A binder at this site on the fluoroacetyl-CoA-specific thioesterase-like domain-containing protein from Actinomycetota faced a mixed chemical problem. Charged side chains, which are costly to strip of water, lay close to aliphatic ones, on a surface built from helices, a strand and loops. The structures and binding effects described here all came from computation, and none was measured.

Target sequence: MSLEPGLQGSVSTVVVADNTALAQGTGPVRSLSTPAMVVLMEKAALRAIADHLPEDRATVGTHLDVSHLAPTRVGMTIKASATLTAVEGRRLLFEVSTEDEAGVVGRGTHERVVIVLEAFEHKLRNR

Starting nanobody sequence: DVQLVESGGGLVQAGGSLRVSCAASGRTSSIEAMGWFRQAPGKEREFVAAIDWKDGSTYYADSVKGRFTISRDSAKNTVYLQMNSLKPEDTAVYYCAADDQFMKVGGRPTLFFEYWGQGTQVTVSS

In silico complex, binder last:
């Protein structure tokens, strides 16, 4: 409906022990895991469009191309940001990034597809 | 624009019980979850418990399952943590947290809470 390039969303949180690579089994270090950083980027993208979808619509993620460029310690605040950069029919392209108190942590692109929720759930049940 | 104030911390003997509470104010209508984290001296902040504000589902860290209970009073925008069978290793600052975009993966919370309280000290003596 009102999905237009330029929509922005952001989320901030304090990194906790449960978000670390060690806790999540993705590495031996007690810094923010790459999967956890990706979840924050997706939260930011969802927030960017939250008020621009009809109640019967949702989006599903279809692509991620991101770099995790710096470690973030437990206890630091990290902010994820997303900007809707293109709308191509039902495809939504986002630029995503994360920053902590020391600077850039990650960046990249993310794609989502708009779906009719009931139709998608019906197809899923019959897969 | 959500403020969280914890209360009820204190000193308690091992094996004892304590209840902490957290009141939310500000944009409380947007809250989708509230929860508790803790940080012991020299340790990292870790998850304790969370409650989904819409459906009342509860989630616990393995280290507290069966001993701690999270509950809510929706009318007062207040979350409670009842801590029973307390151990010295439960000694920590307990932080209340809230989120307006609560997400789960594989039935487990993602634990990215945006709003945080100042914490309340719980000390368990032997």
């Amino acid at each position: 409906m009102s999905l237009e390039p330029g929509l922005q969303g952001s989320v901030s949180t304090v990194v906790v022990a449960d978000n670390t690579a060690l806790a999540q089994g993705t590495g031996p270090v007690r810094s923010l895991s790459t999967p956890a950083m990706v979840v924050l980027m997706e939260k930011a993208a969802l927030r960017a469009i939250a008020d621009h979808l009809p109640e019967d619509r949702a989006t599903v993620g279809t692509h991620l191309d991101v770099s995790h460029l710096a470690p973030t310690r437990v206890g630091m605040t990290i902010k994820a940001s997303a900007t809707l950069t293109a709308v191509e029919g039902r495809r939504l392209l986002f630029e995503v990034s994360t920053e902590d108190e020391a600077g850039v942590v990650g960046r990249g692109t993310h794609e989502r597809v708009v779906i009719v929720l009931e139709a998608f759930e019906h197809k899923l049940r019959n897969r | 624009d959500v403020q969280l104030v914890e209360s009820g911390g204190g000193l308690v003997q091992a094996g004892g019980s304590l209840r902490v509470s957290c009141a939310a104010s500000g944009r409380t209508s947007s809250i989708e979850a509230m929860g508790w984290f803790r940080q012991a001296p020299g340790k990292e902040r870790e998850f304790v418990a969370a409650i989904d504000w819409k459906d009342g589902s509860t989630y616990y860290a393995d280290s507290v399952k069966g001993r701690f209970t999270i509950s809510r009073d929706s009318a007062k925008n207040t979350v409670y943590l009842q801590m029973n069978s307390l151990k010295p290793e439960d000694t920590a600052v307990y932080y209340c947290a809230a989120d307006d975009q609560f997400m789960k993966v594989g039935g487990r919370p993602t634990l990215f809470f945006e709003y945080w309280g100042q914490g309340t000290q719980v000390t368990v003596s032997s």

Residues were numbered sequentially along each chain, without an antibody numbering scheme. The binder's framework touched target Val14, Val16, Ala17, Asp18, Arg30 and Val74. Its third complementarity-determining loop (CDR3) covered the target helix carrying Val39, Lys43 and Arg47. Each variant was built on the baseline, the best design up to that point, and compared with it.

Tyrosine in place of Gln101, together with isoleucine in place of Val105, both in CDR3, weakened predicted binding. The tyrosine lay against target Lys43 and Leu46 but gave up the glutamine's hydrogen bonds to Lys43 and Arg47. Position 105 made no lasting contact in either form, so the tyrosine was the likelier cause. The starting design remained the baseline.

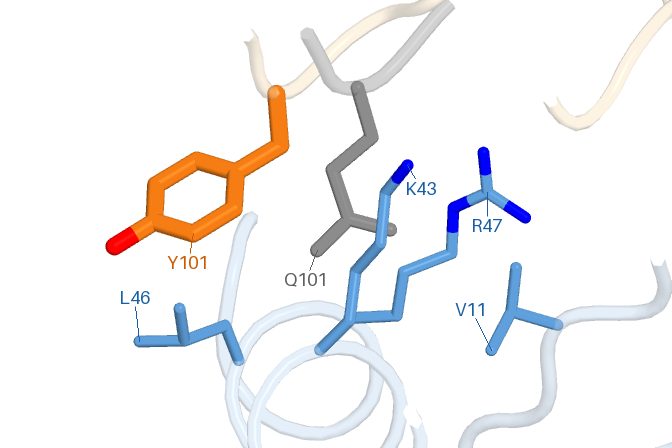
Tyrosine (orange) in place of Gln101 (gray), with target Val11, Lys43, Leu46 and Arg47 (blue). Here and below, any dashes link polar atoms that lie close in one sampled model; a bond that most other predictions lack is treated as absent in the text.

Isoleucine in place of Thr110 was predicted to reduce affinity relative to the baseline. Both side chains rested on target Val39. Elsewhere, binder Gln101 and Phe112 lost hydrogen bonds to target Arg47 and Lys43, respectively, which may have outweighed new contacts by binder Leu111 and Glu114. Threonine was retained.

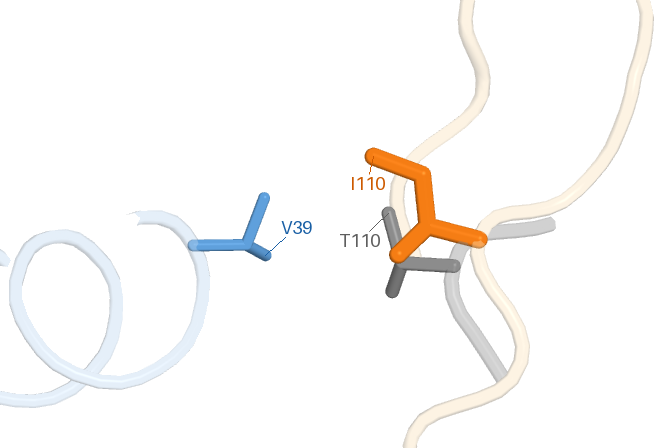
Isoleucine in place of Thr110, with target Val39.

The binder bearing methionine in place of Gln101 was modelled to engage the target more tightly than the baseline did. Methionine kept the backbone hydrogen bond to target Lys43 and lay along Lys43, Leu46 and Arg47. Lysine and arginine have hydrocarbon stems beneath their charges, which a flexible nonpolar chain probably suited better than an amide or a rigid ring. This variant became the baseline.

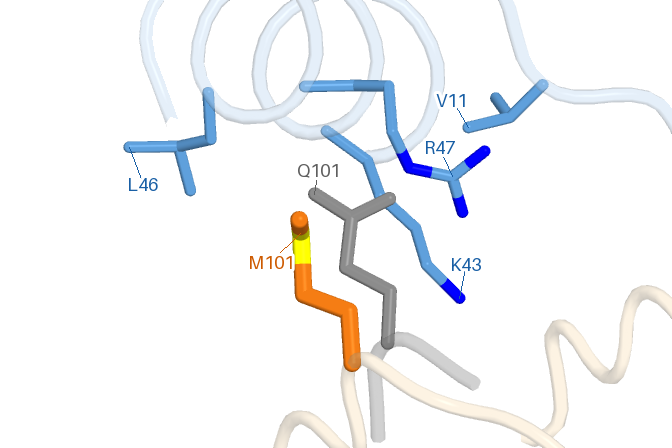
Methionine in place of Gln101, with target Val11, Lys43, Leu46 and Arg47.

Between the baseline and a variant with glutamine in place of Asp100 and asparagine in place of Met101, the better predicted binder was the baseline, by a wide margin. The variant could not be placed reliably on the target. It removed both the charge paired with target Arg47 and the methionine's nonpolar surface, and the two effects could not be separated.

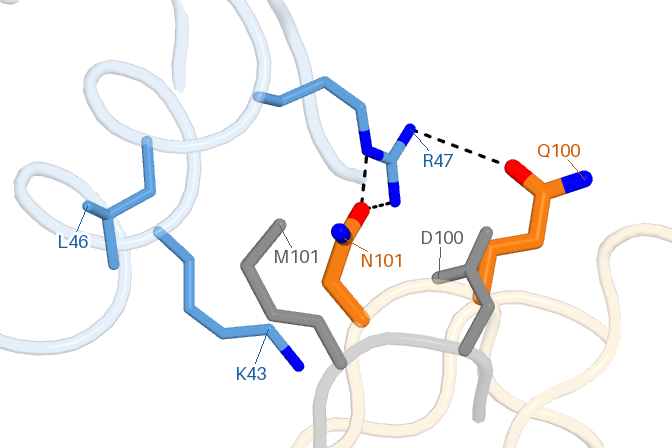
Glutamine in place of Asp100 and asparagine in place of Met101, with target Lys43, Leu46 and Arg47.

Serine in place of Phe112 was predicted to be beneficial for binding. The ring's contacts with target Asn19, Ala36, Val39 and Leu40 disappeared, but serine kept the backbone hydrogen bond to Lys43 and added one through its hydroxyl. That bond, or relief from a ring too bulky for the space, may have accounted for the gain. Serine was carried forward.

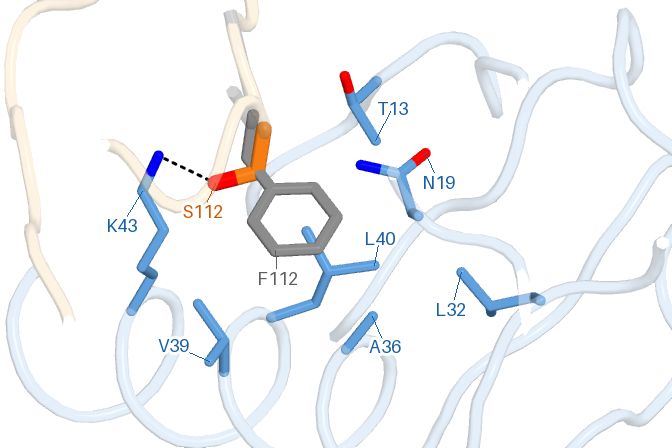
Serine in place of Phe112, with target Thr13, Asn19, Leu32, Ala36, Val39, Leu40 and Lys43.

Lysine in place of Glu114 greatly weakened computed binding. The glutamate had formed a salt bridge with target Arg47 and a hydrogen bond to the backbone of Ser12. Lysine lost both and set a positive charge beside the arginine, making repulsion a likely cause. Glutamate stayed.

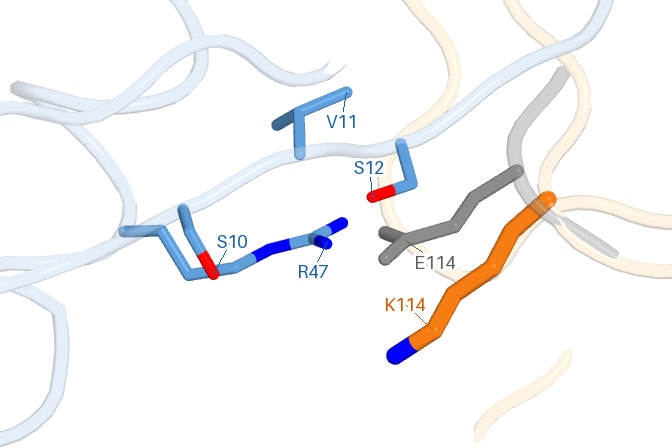
Lysine in place of Glu114, with target Ser10, Val11, Ser12 and Arg47.

Isoleucine in place of Val105, this time alone, was predicted to leave affinity about the same. Valine had made no persistent contact, and the longer isoleucine only grazed target Val39. The baseline was unchanged, and the result supported attributing the earlier paired loss to binder Tyr101.

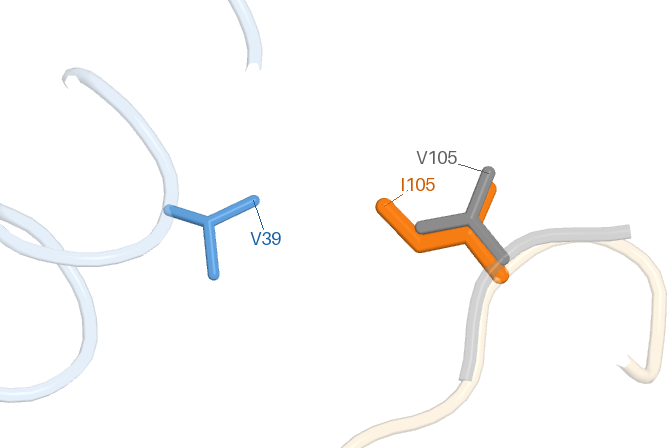
Isoleucine in place of Val105, with target Val39.

The binder bearing proline in place of Asp100 and isoleucine in place of Val105 was expected to engage the target about as tightly as the baseline did. Proline lost the salt bridge and scarcely reached target Arg47, while isoleucine again brushed Val39. The contacts did not explain why this loss was tolerated. Neither substitution was kept.

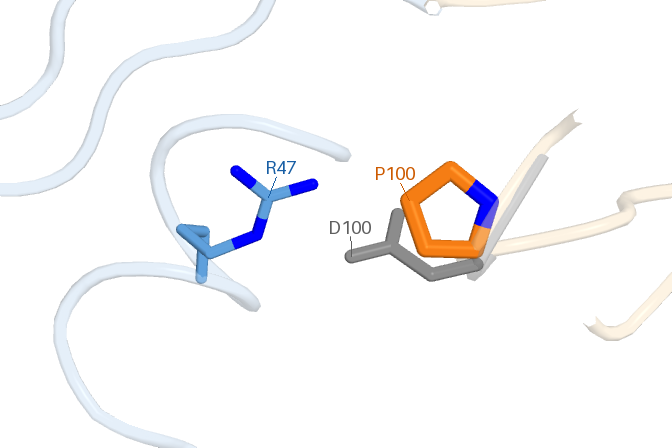
Proline in place of Asp100, with target Arg47.

Of the baseline and the variant with glutamate in place of Asp99, the better computed binder was the baseline. Both acids formed a salt bridge with target Lys43, so the contacts offered no explanation. The extra methylene may have made the same pairing harder to hold.

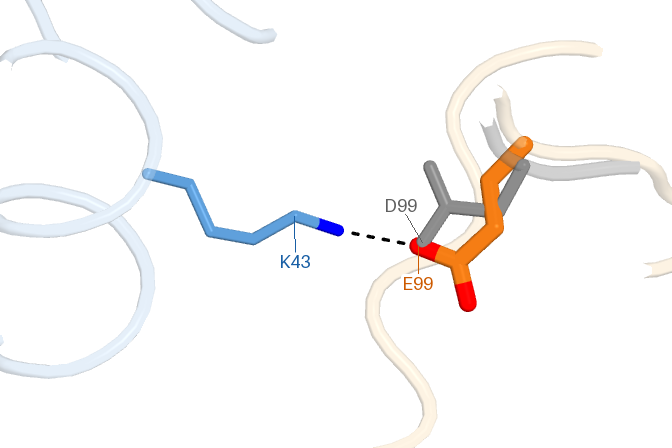
Glutamate in place of Asp99, with target Lys43.

Tryptophan in place of Ser112 was predicted to be severely detrimental to binding. Serine had hydrogen-bonded to target Lys43, whereas the variant yielded no dependable bound arrangement. The indole was plausibly too large for this spot, and it was discarded.

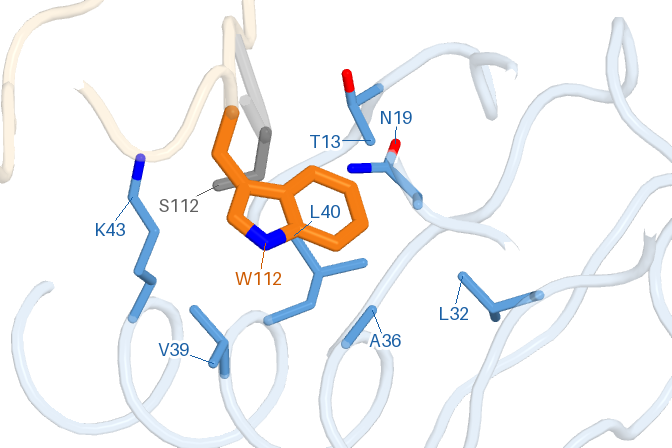
Tryptophan in place of Ser112, with target Thr13, Asn19, Leu32, Ala36, Val39, Leu40 and Lys43.

Leucine in place of Thr110, combined with tyrosine in place of Ser112, weakened modelled binding. Leucine lost the threonine's contact with target Val39. Tyrosine covered target Asn19, Ala36, Val39 and Leu40, as phenylalanine had, but lacked serine's side-chain bond to Lys43. Either substitution could have been responsible, and both were dropped.

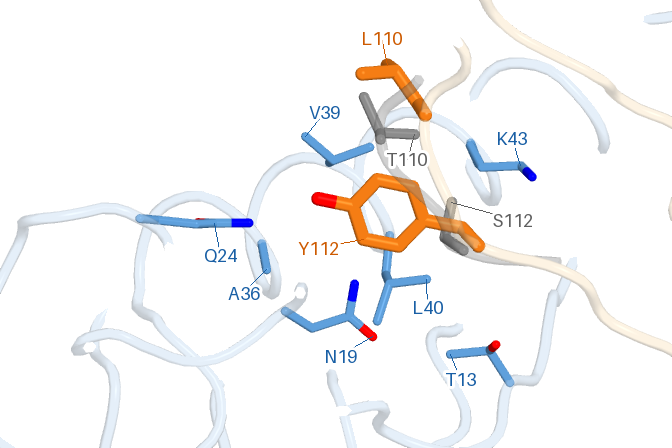
Leucine in place of Thr110 and tyrosine in place of Ser112, with target Thr13, Asn19, Gln24, Ala36, Val39, Leu40 and Lys43.

Tryptophan in place of Met103 was predicted to enhance affinity. In the baseline, this methionine touched only target Lys43, while the indole spread across Val39, Glu42, Lys43 and Leu46. A broad ring apparently suited this face of the helix, where it could span neighbouring turns. The variant became the baseline.

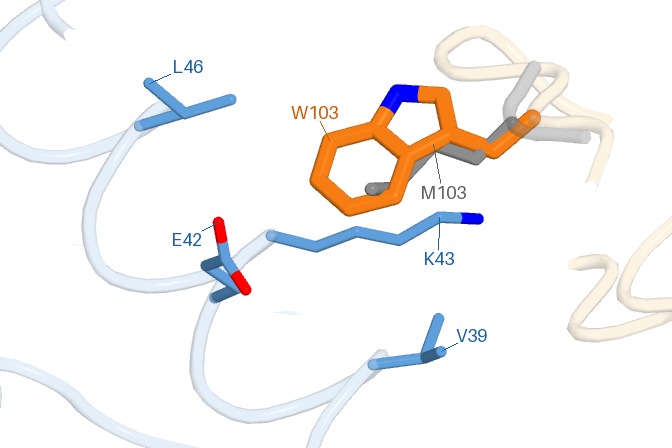
Tryptophan in place of Met103, with target Val39, Glu42, Lys43 and Leu46.

The binder bearing leucine in place of Ser112 and tyrosine in place of Glu114 was computed to engage the target more tightly than the baseline did. Leucine traded serine's side-chain hydrogen bond for contact with target Asn19, Ala36, Val39 and Leu40, and its backbone bonded to Lys43. It may have filled this space without the bulk of a ring. Tyrosine lay against target Val11, Ser12 and Arg47, giving up the glutamate's salt bridge and hydrogen bond. The gain belonged to the pair, and both were carried forward.

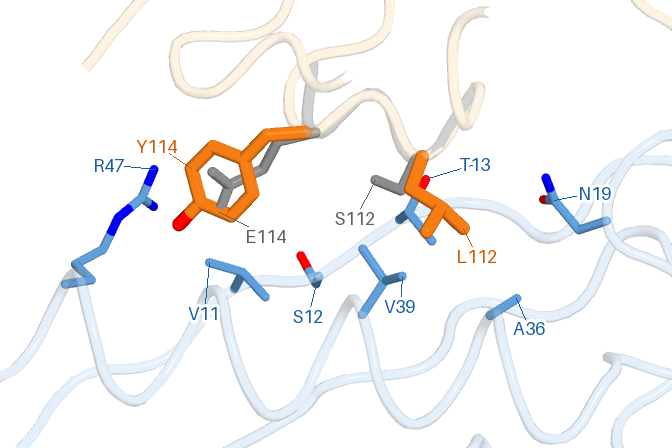
Leucine in place of Ser112 and tyrosine in place of Glu114, with target Val11, Ser12, Thr13, Asn19, Ala36, Val39 and Arg47.

Of the baseline and the variant with alanine in place of Tyr114, neither was clearly the better predicted binder. Alanine only skimmed target Ser12 and Arg47, so the ring's contacts appeared to add little. This pointed to binder Leu112 as the source of the preceding gain, although leucine was never introduced alone. Tyrosine stayed.

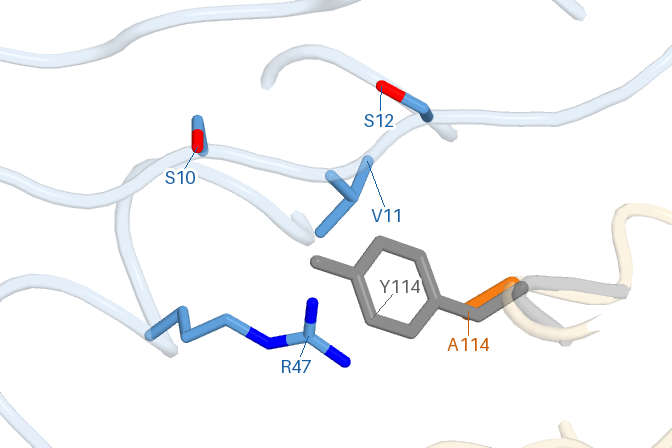
Alanine in place of Tyr114, with target Ser10, Val11, Ser12 and Arg47.

Applied alone, glutamine in place of Asp100 was predicted to be strongly detrimental to binding. The salt bridge to target Arg47 became a hydrogen bond. Loss of charge could not be the whole explanation, because proline had been tolerated in an earlier baseline. That design still had Glu114 paired with the same arginine, so Asp100 may have mattered more once it was the sole acidic partner. Aspartate was retained.

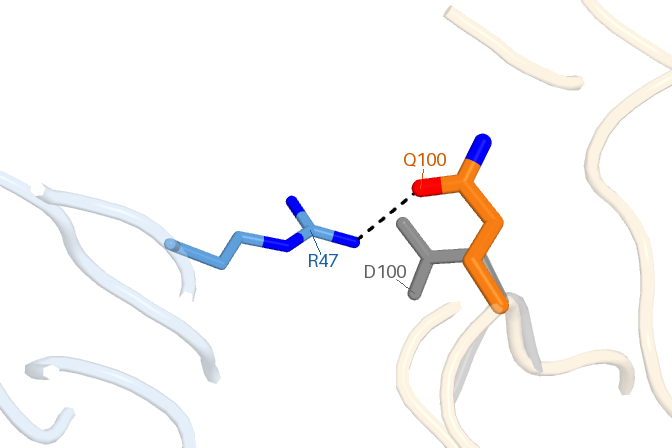
Glutamine in place of Asp100, with target Arg47.

Aspartate in place of Met101 sharply weakened predicted binding and was rejected. Methionine had lain along target Lys43 and Arg47, but no trustworthy complex emerged with aspartate, despite those nearby positive charges. This was consistent with the position needing nonpolar reach more than another acid.

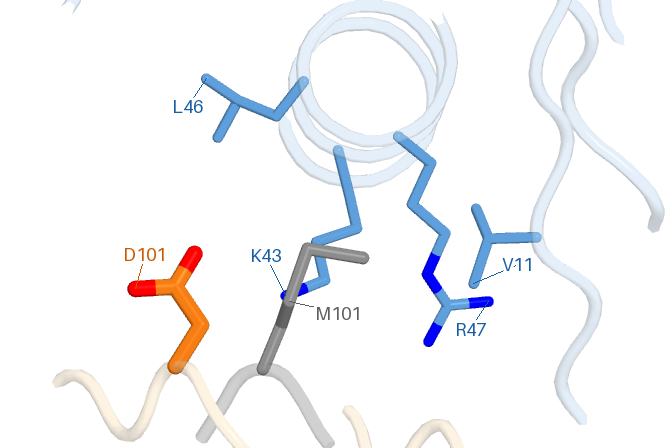
Aspartate in place of Met101, with target Val11, Lys43, Leu46 and Arg47.

The best design overall carried methionine in place of Gln101, tryptophan in place of Met103, leucine in place of Phe112 and tyrosine in place of Glu114. It was predicted to bind far better than the starting nanobody, and its interface was modelled with confidence.

Final sequence: DVQLVESGGGLVQAGGSLRVSCAASGRTSSIEAMGWFRQAPGKEREFVAAIDWKDGSTYYADSVKGRFTISRDSAKNTVYLQMNSLKPEDTAVYYCAADDMFWKVGGRPTLLFYYWGQGTQVTVSS

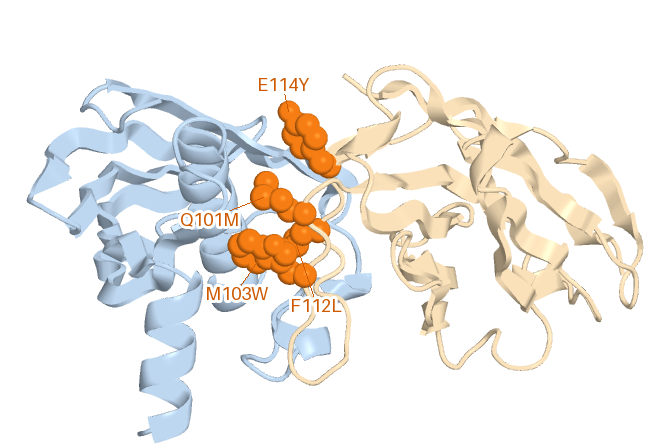
The final complex, with the target in pale blue, the binder in pale orange and the side chains that differ from the start as orange spheres.

The predictions favored a binder that met both the charged tips and the hydrocarbon stems of target Lys43 and Arg47. Binder Asp99 and Asp100 paired with the charges, while a flexible nonpolar methionine at 101 and a broad tryptophan at 103 covered the helix. Position 112 did best without an aromatic ring, as serine or, alongside Tyr114, as leucine. Threonine was preferred at 110, whereas 105 accepted valine or isoleucine and 114 accepted tyrosine or alanine. The binder's framework residues Phe37, Glu44, Arg45, Phe47 and Trp116 also formed part of the interface but were not varied. The predictions disfavored a positive charge at 114, aromatic bulk at 112, glutamine at 100, a longer acid at 99, and short polar side chains or, probably, tyrosine at 101.